# Designing a minibinder for Clostridium RNA polymerase factor sigma-70

The target is RNA polymerase factor sigma-70 from Clostridium, possibly a single domain of it.

Target sequence: MDFNYVEELVYKCRSGDKLSKEKLAQEFRPLIINISKRTFIDGYEIHDLHNECYKSLFKCLELYNLDKHRFVAYATNAIKNNMNDLIKGTY

Starting binder sequence: MNYDFFDFTEEDYAALVAKYPEVKKLSYEQVDALLKLLLDPDAGDIDAKYAEVDKVAKENGISPDAMSEAMDDAIYFLMTKEGAEENQ

Predicted starting complex, target first:
Amino acid sequence: MDFNYVEELVYKCRSGDKLSKEKLAQEFRPLIINISKRTFIDGYEIHDLHNECYKSLFKCLELYNLDKHRFVAYATNAIKNNMNDLIKGTY
Amino acid sequence: MNYDFFDFTEEDYAALVAKYPEVKKLSYEQVDALLKLLLDPDAGDIDAKYAEVDKVAKENGISPDAMSEAMDDAIYFLMTKEGAEENQ
């Protein structure tokens, strides 16, 4: 992954560029597939898990602090935290 | 118990050092501990985790920017590596 490219995509997404949002999702697709395959939530099918991961990714665009974060670590942490919260919420 | 998706091996460390030479200033065990901190969903706020990463980098004479890039690359690699996809 080209990490300067990812930071550029995040910047463009925050400016409203739909093409950059699609490209950002494409860059994170392998990661989202892996997390989804390793996550079990009662009542969720695989496409539901993908959707939850993408929602978390896009929420990061609103919350990401450009000054001191690295987006890959930030987004990965946010996705894993959300999925883990969903697992705990079912029990 | 915290869910631990992936193992960071000594071979992975060697590959990371080959790409980011400053990382050799940290041991395999130190890098592994930082990655587990960053990936642990129960370990708290990402800002606090990165403050710890920055502290360790400074203590060992590593540029914070180089350290942050190395950690992002390692995280993405671990989250996307083929073996982690197959065996759960």

Every structure and binding outcome described here is a computed prediction; none has been measured experimentally.

## The N-terminal loop and the middle of helix 5

The first candidate carries D4I and F5Y in the binder's N-terminal loop and ranks about level with the starting design, which remains the parent sequence. Binder Phe5 rests against target Ile35 and Arg38, and Asp4 grazes that arginine. Neither replacement keeps a stable contact, which suggests that these loop interactions contribute little.

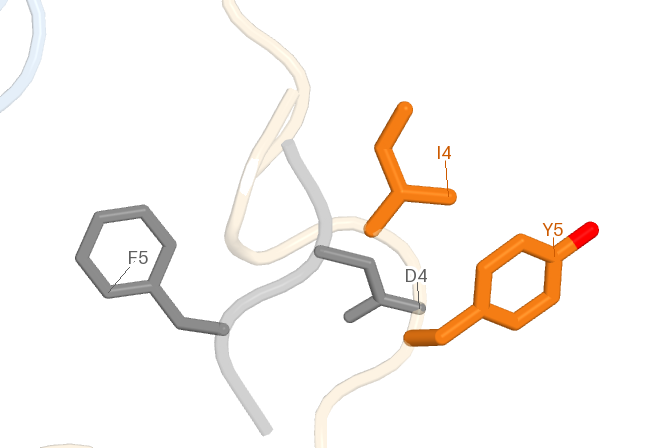
D4I and F5Y, with the old binder overlaid on the new pose, old side chains gray and new ones orange; target residues, blue in close-ups, are too distant to appear here. Here and below, any dashes link polar atoms that lie close in one sampled model; the text follows the consensus of the predictions, so the two can differ.

With Y3P in the loop and Y76W in helix 5, predicted binding is stronger. Binder Tyr76 touches target Met1 and Val72 and hydrogen-bonds to the Glu27 backbone. Tryptophan gives up that bond but spreads across target Met1, Phe3, Val6, Glu27, Phe28, Leu31 and Val72. Covering this largely nonpolar patch probably explains the gain, although Y3P, which removes a glancing contact with target Arg38, may contribute. Both mutations enter the parent sequence.

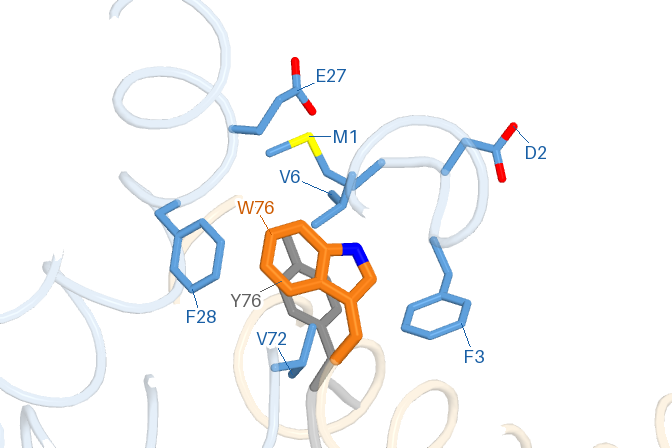
Y76W among target Met1, Phe3, Val6, Glu27, Phe28 and Val72.

A candidate with E69D, D73E and W76I, all in helix 5, scores far below the parent sequence. Binder Ile76 reaches only target Met1 and Phe3, leaving much of the tryptophan's patch uncovered. Binder residue 69 moves from target Arg70 to Phe3, which residue 73 no longer touches. Losing the broad ring is the likeliest cause, but it is not tested alone.

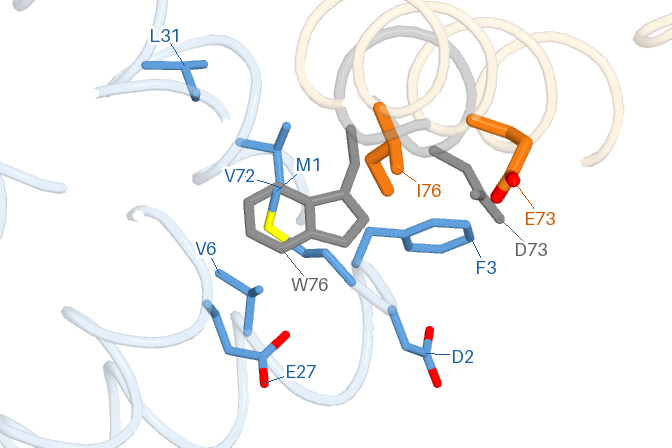
W76I and D73E, with target Met1, Phe3, Val6, Leu31 and Val72.

D72I and L78A, also in helix 5, make the modelled interaction much weaker. This candidate cannot be placed reliably on the target, so only the old contacts offer clues. Binder Leu78 just brushes target Asn34, whereas Asp72 lies against target Phe3, Arg70 and Val72 and hydrogen-bonds to the backbone of Val72 and Ala73. A carboxylate can accept bonds from backbone amides and an isoleucine side chain cannot, so D72I plausibly removes an anchor.

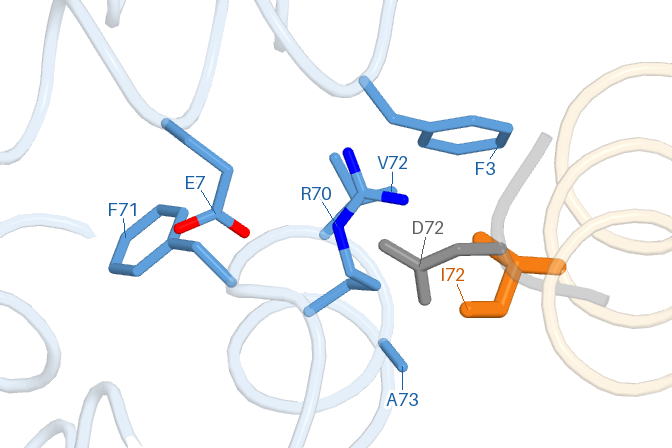
D72I, shown with target Phe3, Arg70, Phe71, Val72 and Ala73.

## Helix 4 and the length of helix 5

Combining Y50F in helix 4 with E69R and E86L in helix 5 gives a candidate that ranks higher. Binder Phe50 loses the tyrosine's hydrogen bond to the target Arg70 backbone and settles against Arg70, Ala73 and Tyr74. At binder position 69, a negative charge near target Glu7 gives way to a salt bridge with it and a hydrogen bond to His69. Binder Leu86 forfeits a salt bridge to target Lys37, while Asp54 gains one to target Arg70. Both packing and charge matching may help, and all three mutations are kept.

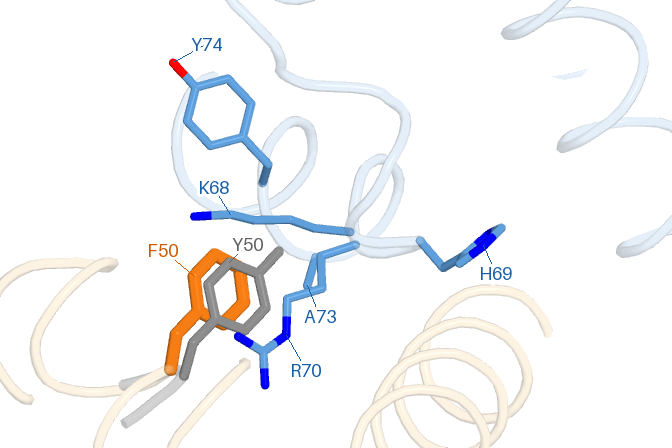
Y50F beside target His69, Arg70, Ala73 and Tyr74.

M79V alone, in helix 5, is predicted to bind better and joins the parent sequence. Valine retains methionine's contacts with target Leu31 and Ile35 and its backbone hydrogen bond to Asn34, but no longer reaches Thr76. Elsewhere, binder Leu39 meets target Lys80, Ser68 bonds to target Arg70, and Arg69 exchanges target Glu7 for Asn4. The shorter, less flexible side chain may let the helix seat more comfortably.

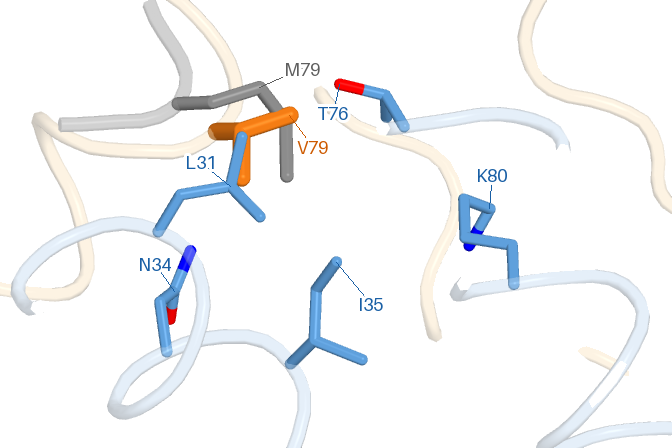
M79V with target Leu31, Asn34, Ile35 and Thr76.

E82L, further along helix 5, leaves predicted binding essentially unchanged and is not adopted. Binder Glu82 forms a salt bridge with target Arg38; leucine instead meets target Pro30, Leu31 and Asn34 as the binder shifts position. The new packing may roughly repay the lost charge pair.

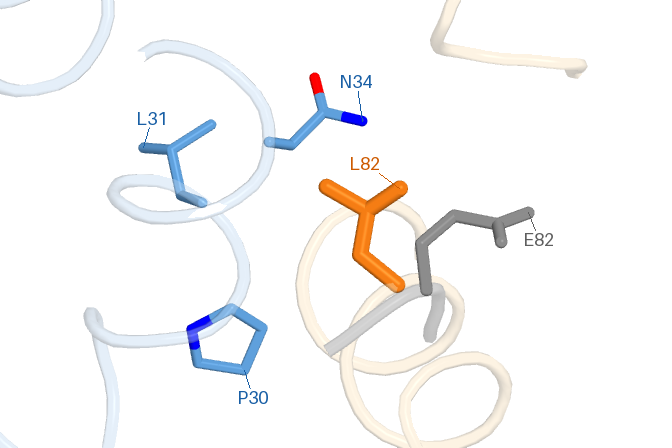
E82L near target Pro30, Leu31 and Asn34, with the old binder overlaid on the new pose.

F50R in helix 4 ranks lower than the parent sequence. The arginine hydrogen-bonds to the backbone of target Lys68 but abandons the ring's contacts with Arg70, Ala73 and Tyr74. Target Arg70 also switches its salt bridge from binder Asp54 to Asp65. The new polar contacts apparently do not make up for the aromatic packing.

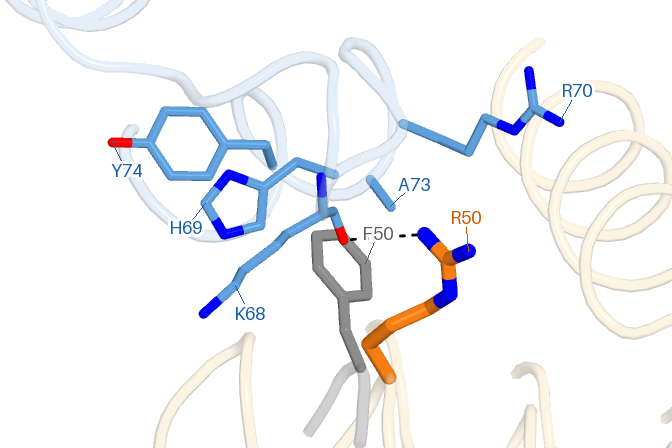
F50R with target Lys68, Arg70, Ala73 and Tyr74.

Predicted binding is far weaker with P3I in the loop and I75F and E82T in helix 5. Binder Phe75 touches the same target residues as isoleucine (Val72, Ala73 and Thr76). Binder Thr82 trades the bridge to target Arg38 for contact with Asn34, and Ile3 reaches target Lys80. These contacts do not readily explain so large a drop, especially as E82L loses the same bridge at no net cost. The ring may fit poorly at position 75.

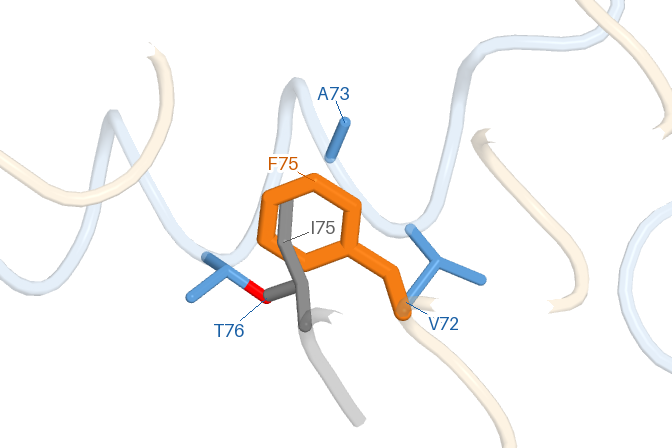
I75F against target Val72, Ala73 and Thr76.

The candidate bearing D54E in helix 4 and S68E and I75A in helix 5 ranks much lower. Both glutamates form salt bridges with target Arg70, but binder Ala75 only skims target Val72 and loses Ala73 and Thr76. The resulting gap in the nonpolar interface is a likely cause, though crowding longer acids around one arginine could also matter.

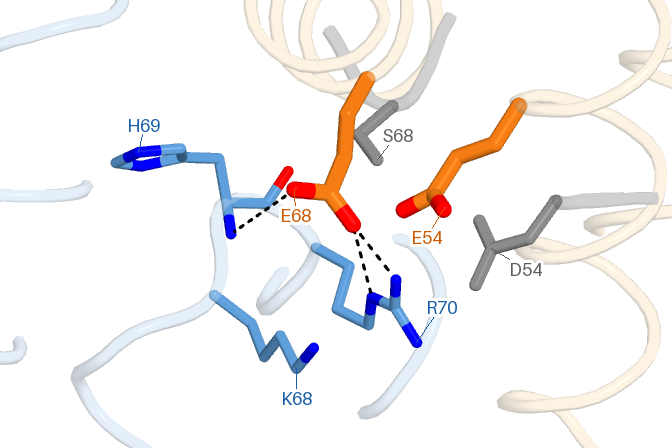
S68E and D54E near target Lys68, His69 and Arg70.

P3F in the loop, L39M in helix 3 and F50V in helix 4 together weaken the modelled interaction. Binder residue 3 still has no lasting contact, and Met39 replaces packing against target Lys80 with a backbone hydrogen bond. Binder Val50 keeps target Arg70 but misses Ala73 and Tyr74, consistent with this site needing a ring's reach.

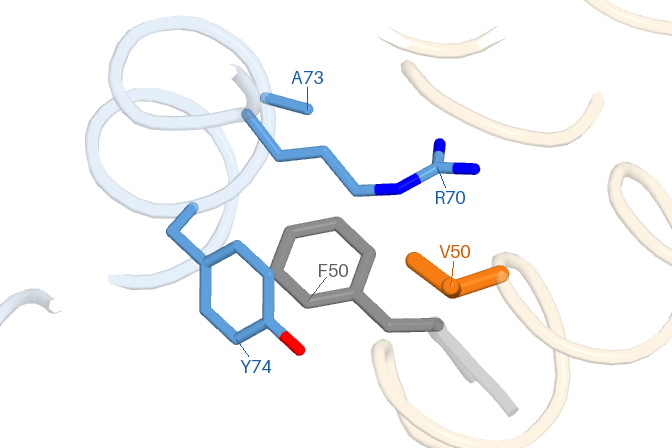
F50V beside target Arg70, Ala73 and Tyr74.

With T80F and L86Y in helix 5, the candidate scores below the parent sequence. Binder Tyr86 leans on target Lys37 just as leucine does. Binder Phe80, however, loses threonine's contacts with target Pro30 and Leu31, and the neighbouring Val79 loses its backbone bond to target Asn34. Position 80 is thus the stronger suspect.

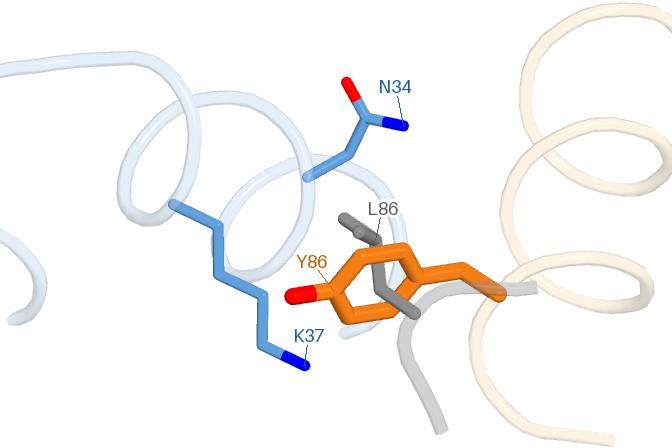
L86Y near target Asn34 and Lys37.

Pairing P3I with F50E gives a design predicted to bind worse. Binder Ile3 makes no stable contact, and Glu50 forms a salt bridge with target Arg70 but leaves Ala73 and Tyr74. Arginine, valine and glutamate at position 50 all lose this packing, which points to nonpolar coverage mattering more here than charge.

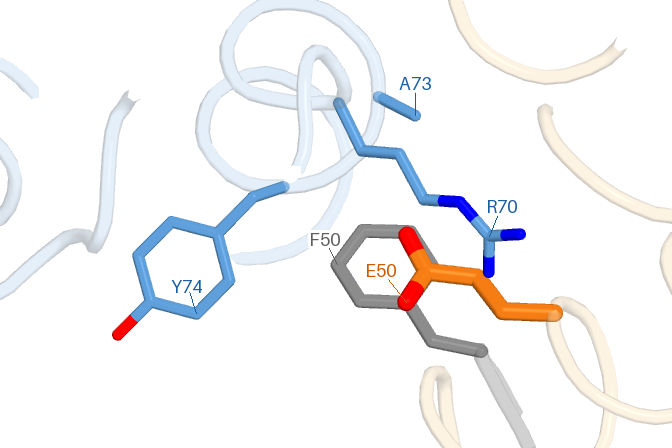
F50E with target Arg70, Ala73 and Tyr74.

## Around target Arg70 and along the interface edges

V53E in helix 4 and R69Q in helix 5 rank lower together. Binder Val53 scarcely reaches target Arg70; glutamate forms a salt bridge with it, but the bridge from binder Asp54 disappears. Binder Gln69 loses the arginine's hydrogen bonds to target Asn4 and His69. Those losses, competition for Arg70, or both could account for the result.

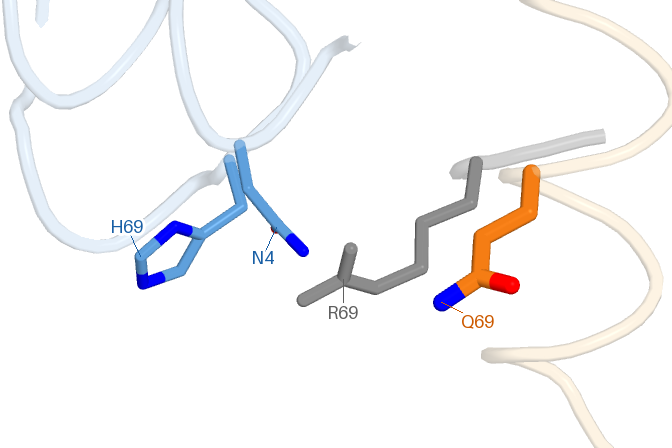
R69Q near target Asn4 and His69.

On its own, T80M in helix 5 weakens predicted binding. Methionine leaves the threonine's site on target Pro30 and Leu31 and only grazes Glu27. Like phenylalanine, it is larger and more hydrophobic than threonine yet makes less contact, suggesting that the site suits a compact residue.

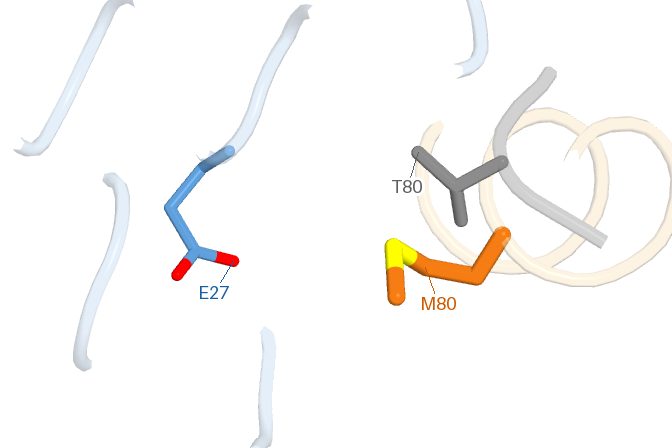
T80M near target Glu27, with the old binder overlaid on the new pose.

The modelled interaction gets weaker with S68D and W76Y in helix 5. Binder Asp68 turns serine's hydrogen bond to target Arg70 into a salt bridge. Binder Tyr76 hydrogen-bonds to target Glu27 and keeps Val72, but loses Met1, Phe3, Phe28 and Leu31. Although the mutations are not separated, this supports the idea that tryptophan's coverage is worth more than tyrosine's polar bonds.

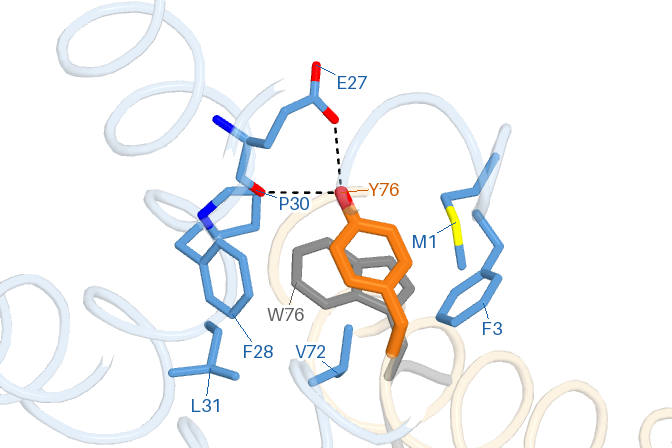
W76Y among target Met1, Phe3, Glu27, Phe28, Leu31 and Val72.

L39Q in helix 3 with S68I in helix 5 scores far below the parent sequence. Binder Gln39 hydrogen-bonds to target Lys80 where leucine packs against it, and binder Ile68 touches target Arg70 without serine's hydrogen bond. Binder Pro41 and Asp42 also lose contacts with target Lys80 and Asn84, respectively. Either swap in polarity could be responsible.

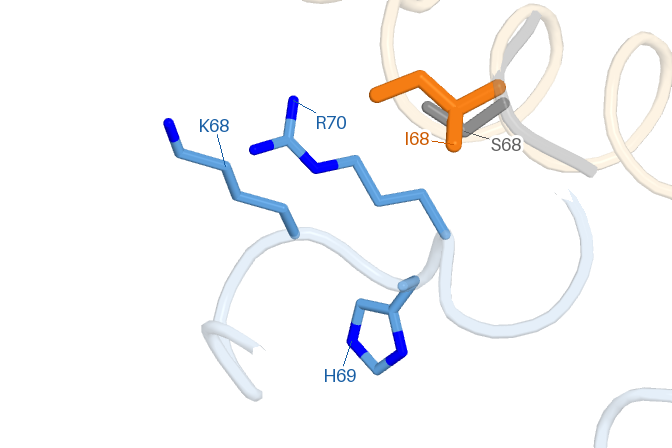
S68I beside target Lys68, His69 and Arg70.

A candidate with F6W in the loop and L78Y in helix 5 is predicted to bind worse. Binder Trp6 leaves target Arg38 for faint contacts with Asn34 and Ile35, and Tyr78 loses leucine's light touch on target Asn34. The contacts explain this poorly, since the packing of binder Phe6 also vanishes in the neutral E82L candidate.

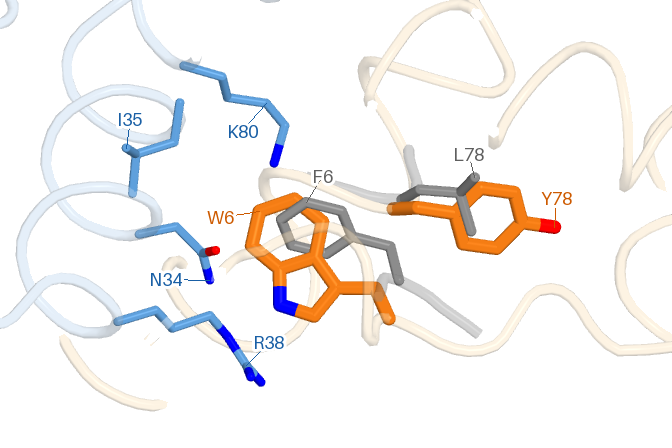
F6W and L78Y with target Asn34, Ile35, Arg38 and Lys80.

M1N at the binder's N-terminus and S68N in helix 5 score above the parent sequence, and both are kept. Binder Asn68 preserves the hydrogen bond to target Arg70, packs against it too, and adds a bond to the target Lys68 backbone. Binder Asn1 merely brushes target Asn84, where methionine has no stable contact. The longer reach of the amide at position 68 is the more plausible source of the gain, though it is not isolated.

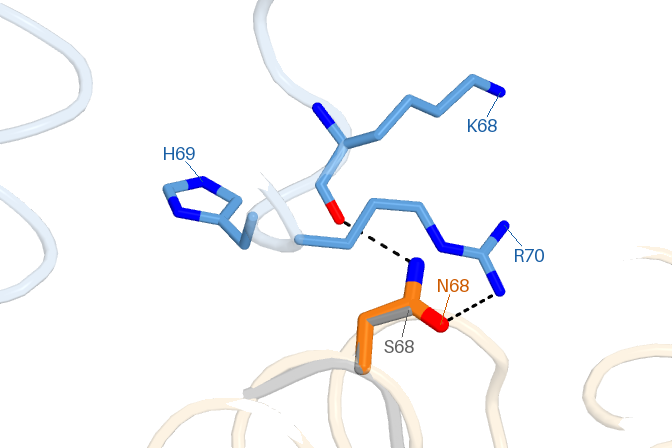
S68N with target Lys68, His69 and Arg70.

## The interface as a whole

The best design carries M1N, Y3P, Y50F, S68N, E69R, Y76W, M79V and E86L. It ranks far higher than the starting design, and its interface is predicted with confidence.

Final binder sequence: NNPDFFDFTEEDYAALVAKYPEVKKLSYEQVDALLKLLLDPDAGDIDAKFAEVDKVAKENGISPDAMNRAMDDAIWFLVTKEGAELNQ

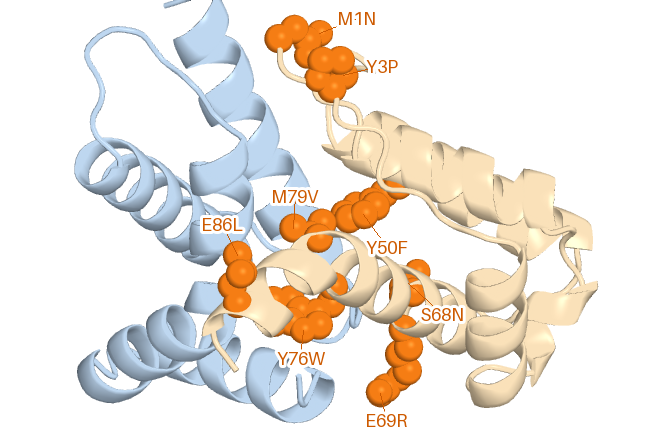
The final complex, with the target pale blue, the binder pale orange and side chains that differ from the start as orange spheres.

The predictions favor a nonpolar core with side chains sized to each site. Binder position 76 suits tryptophan, covering target Met1, Phe3, Phe28, Leu31 and Val72, and position 50 suits phenylalanine, against target Arg70, Ala73 and Tyr74. A medium aliphatic residue, Ile75, fits over target Val72, Ala73 and Thr76. Compact Val79 and Thr80 suit the surface around target Leu31. Single mutations support the choices at 50, 79 and 80; the others are inferred from combinations.

The favored polar groups are precisely placed. Binder Asp72 bonds to the target backbone from Phe71 to Ala73, Asn68 and Asp54 engage target Arg70, and Arg69 reaches target Asn4 and His69. At the edge, binder Leu39, Pro41 and Asp42 meet the target's Lys80, Asn84 and Lys88, while positions 4, 5 and 82 tolerate at least some change.

The predictions argue against shrinking the residue at 76, placing a charged or small residue at 50, enlarging 80, resizing 75, or putting a purely nonpolar side chain at 68 or 72. In these models, an extra salt bridge to target Arg70 does not make up for lost packing in the core.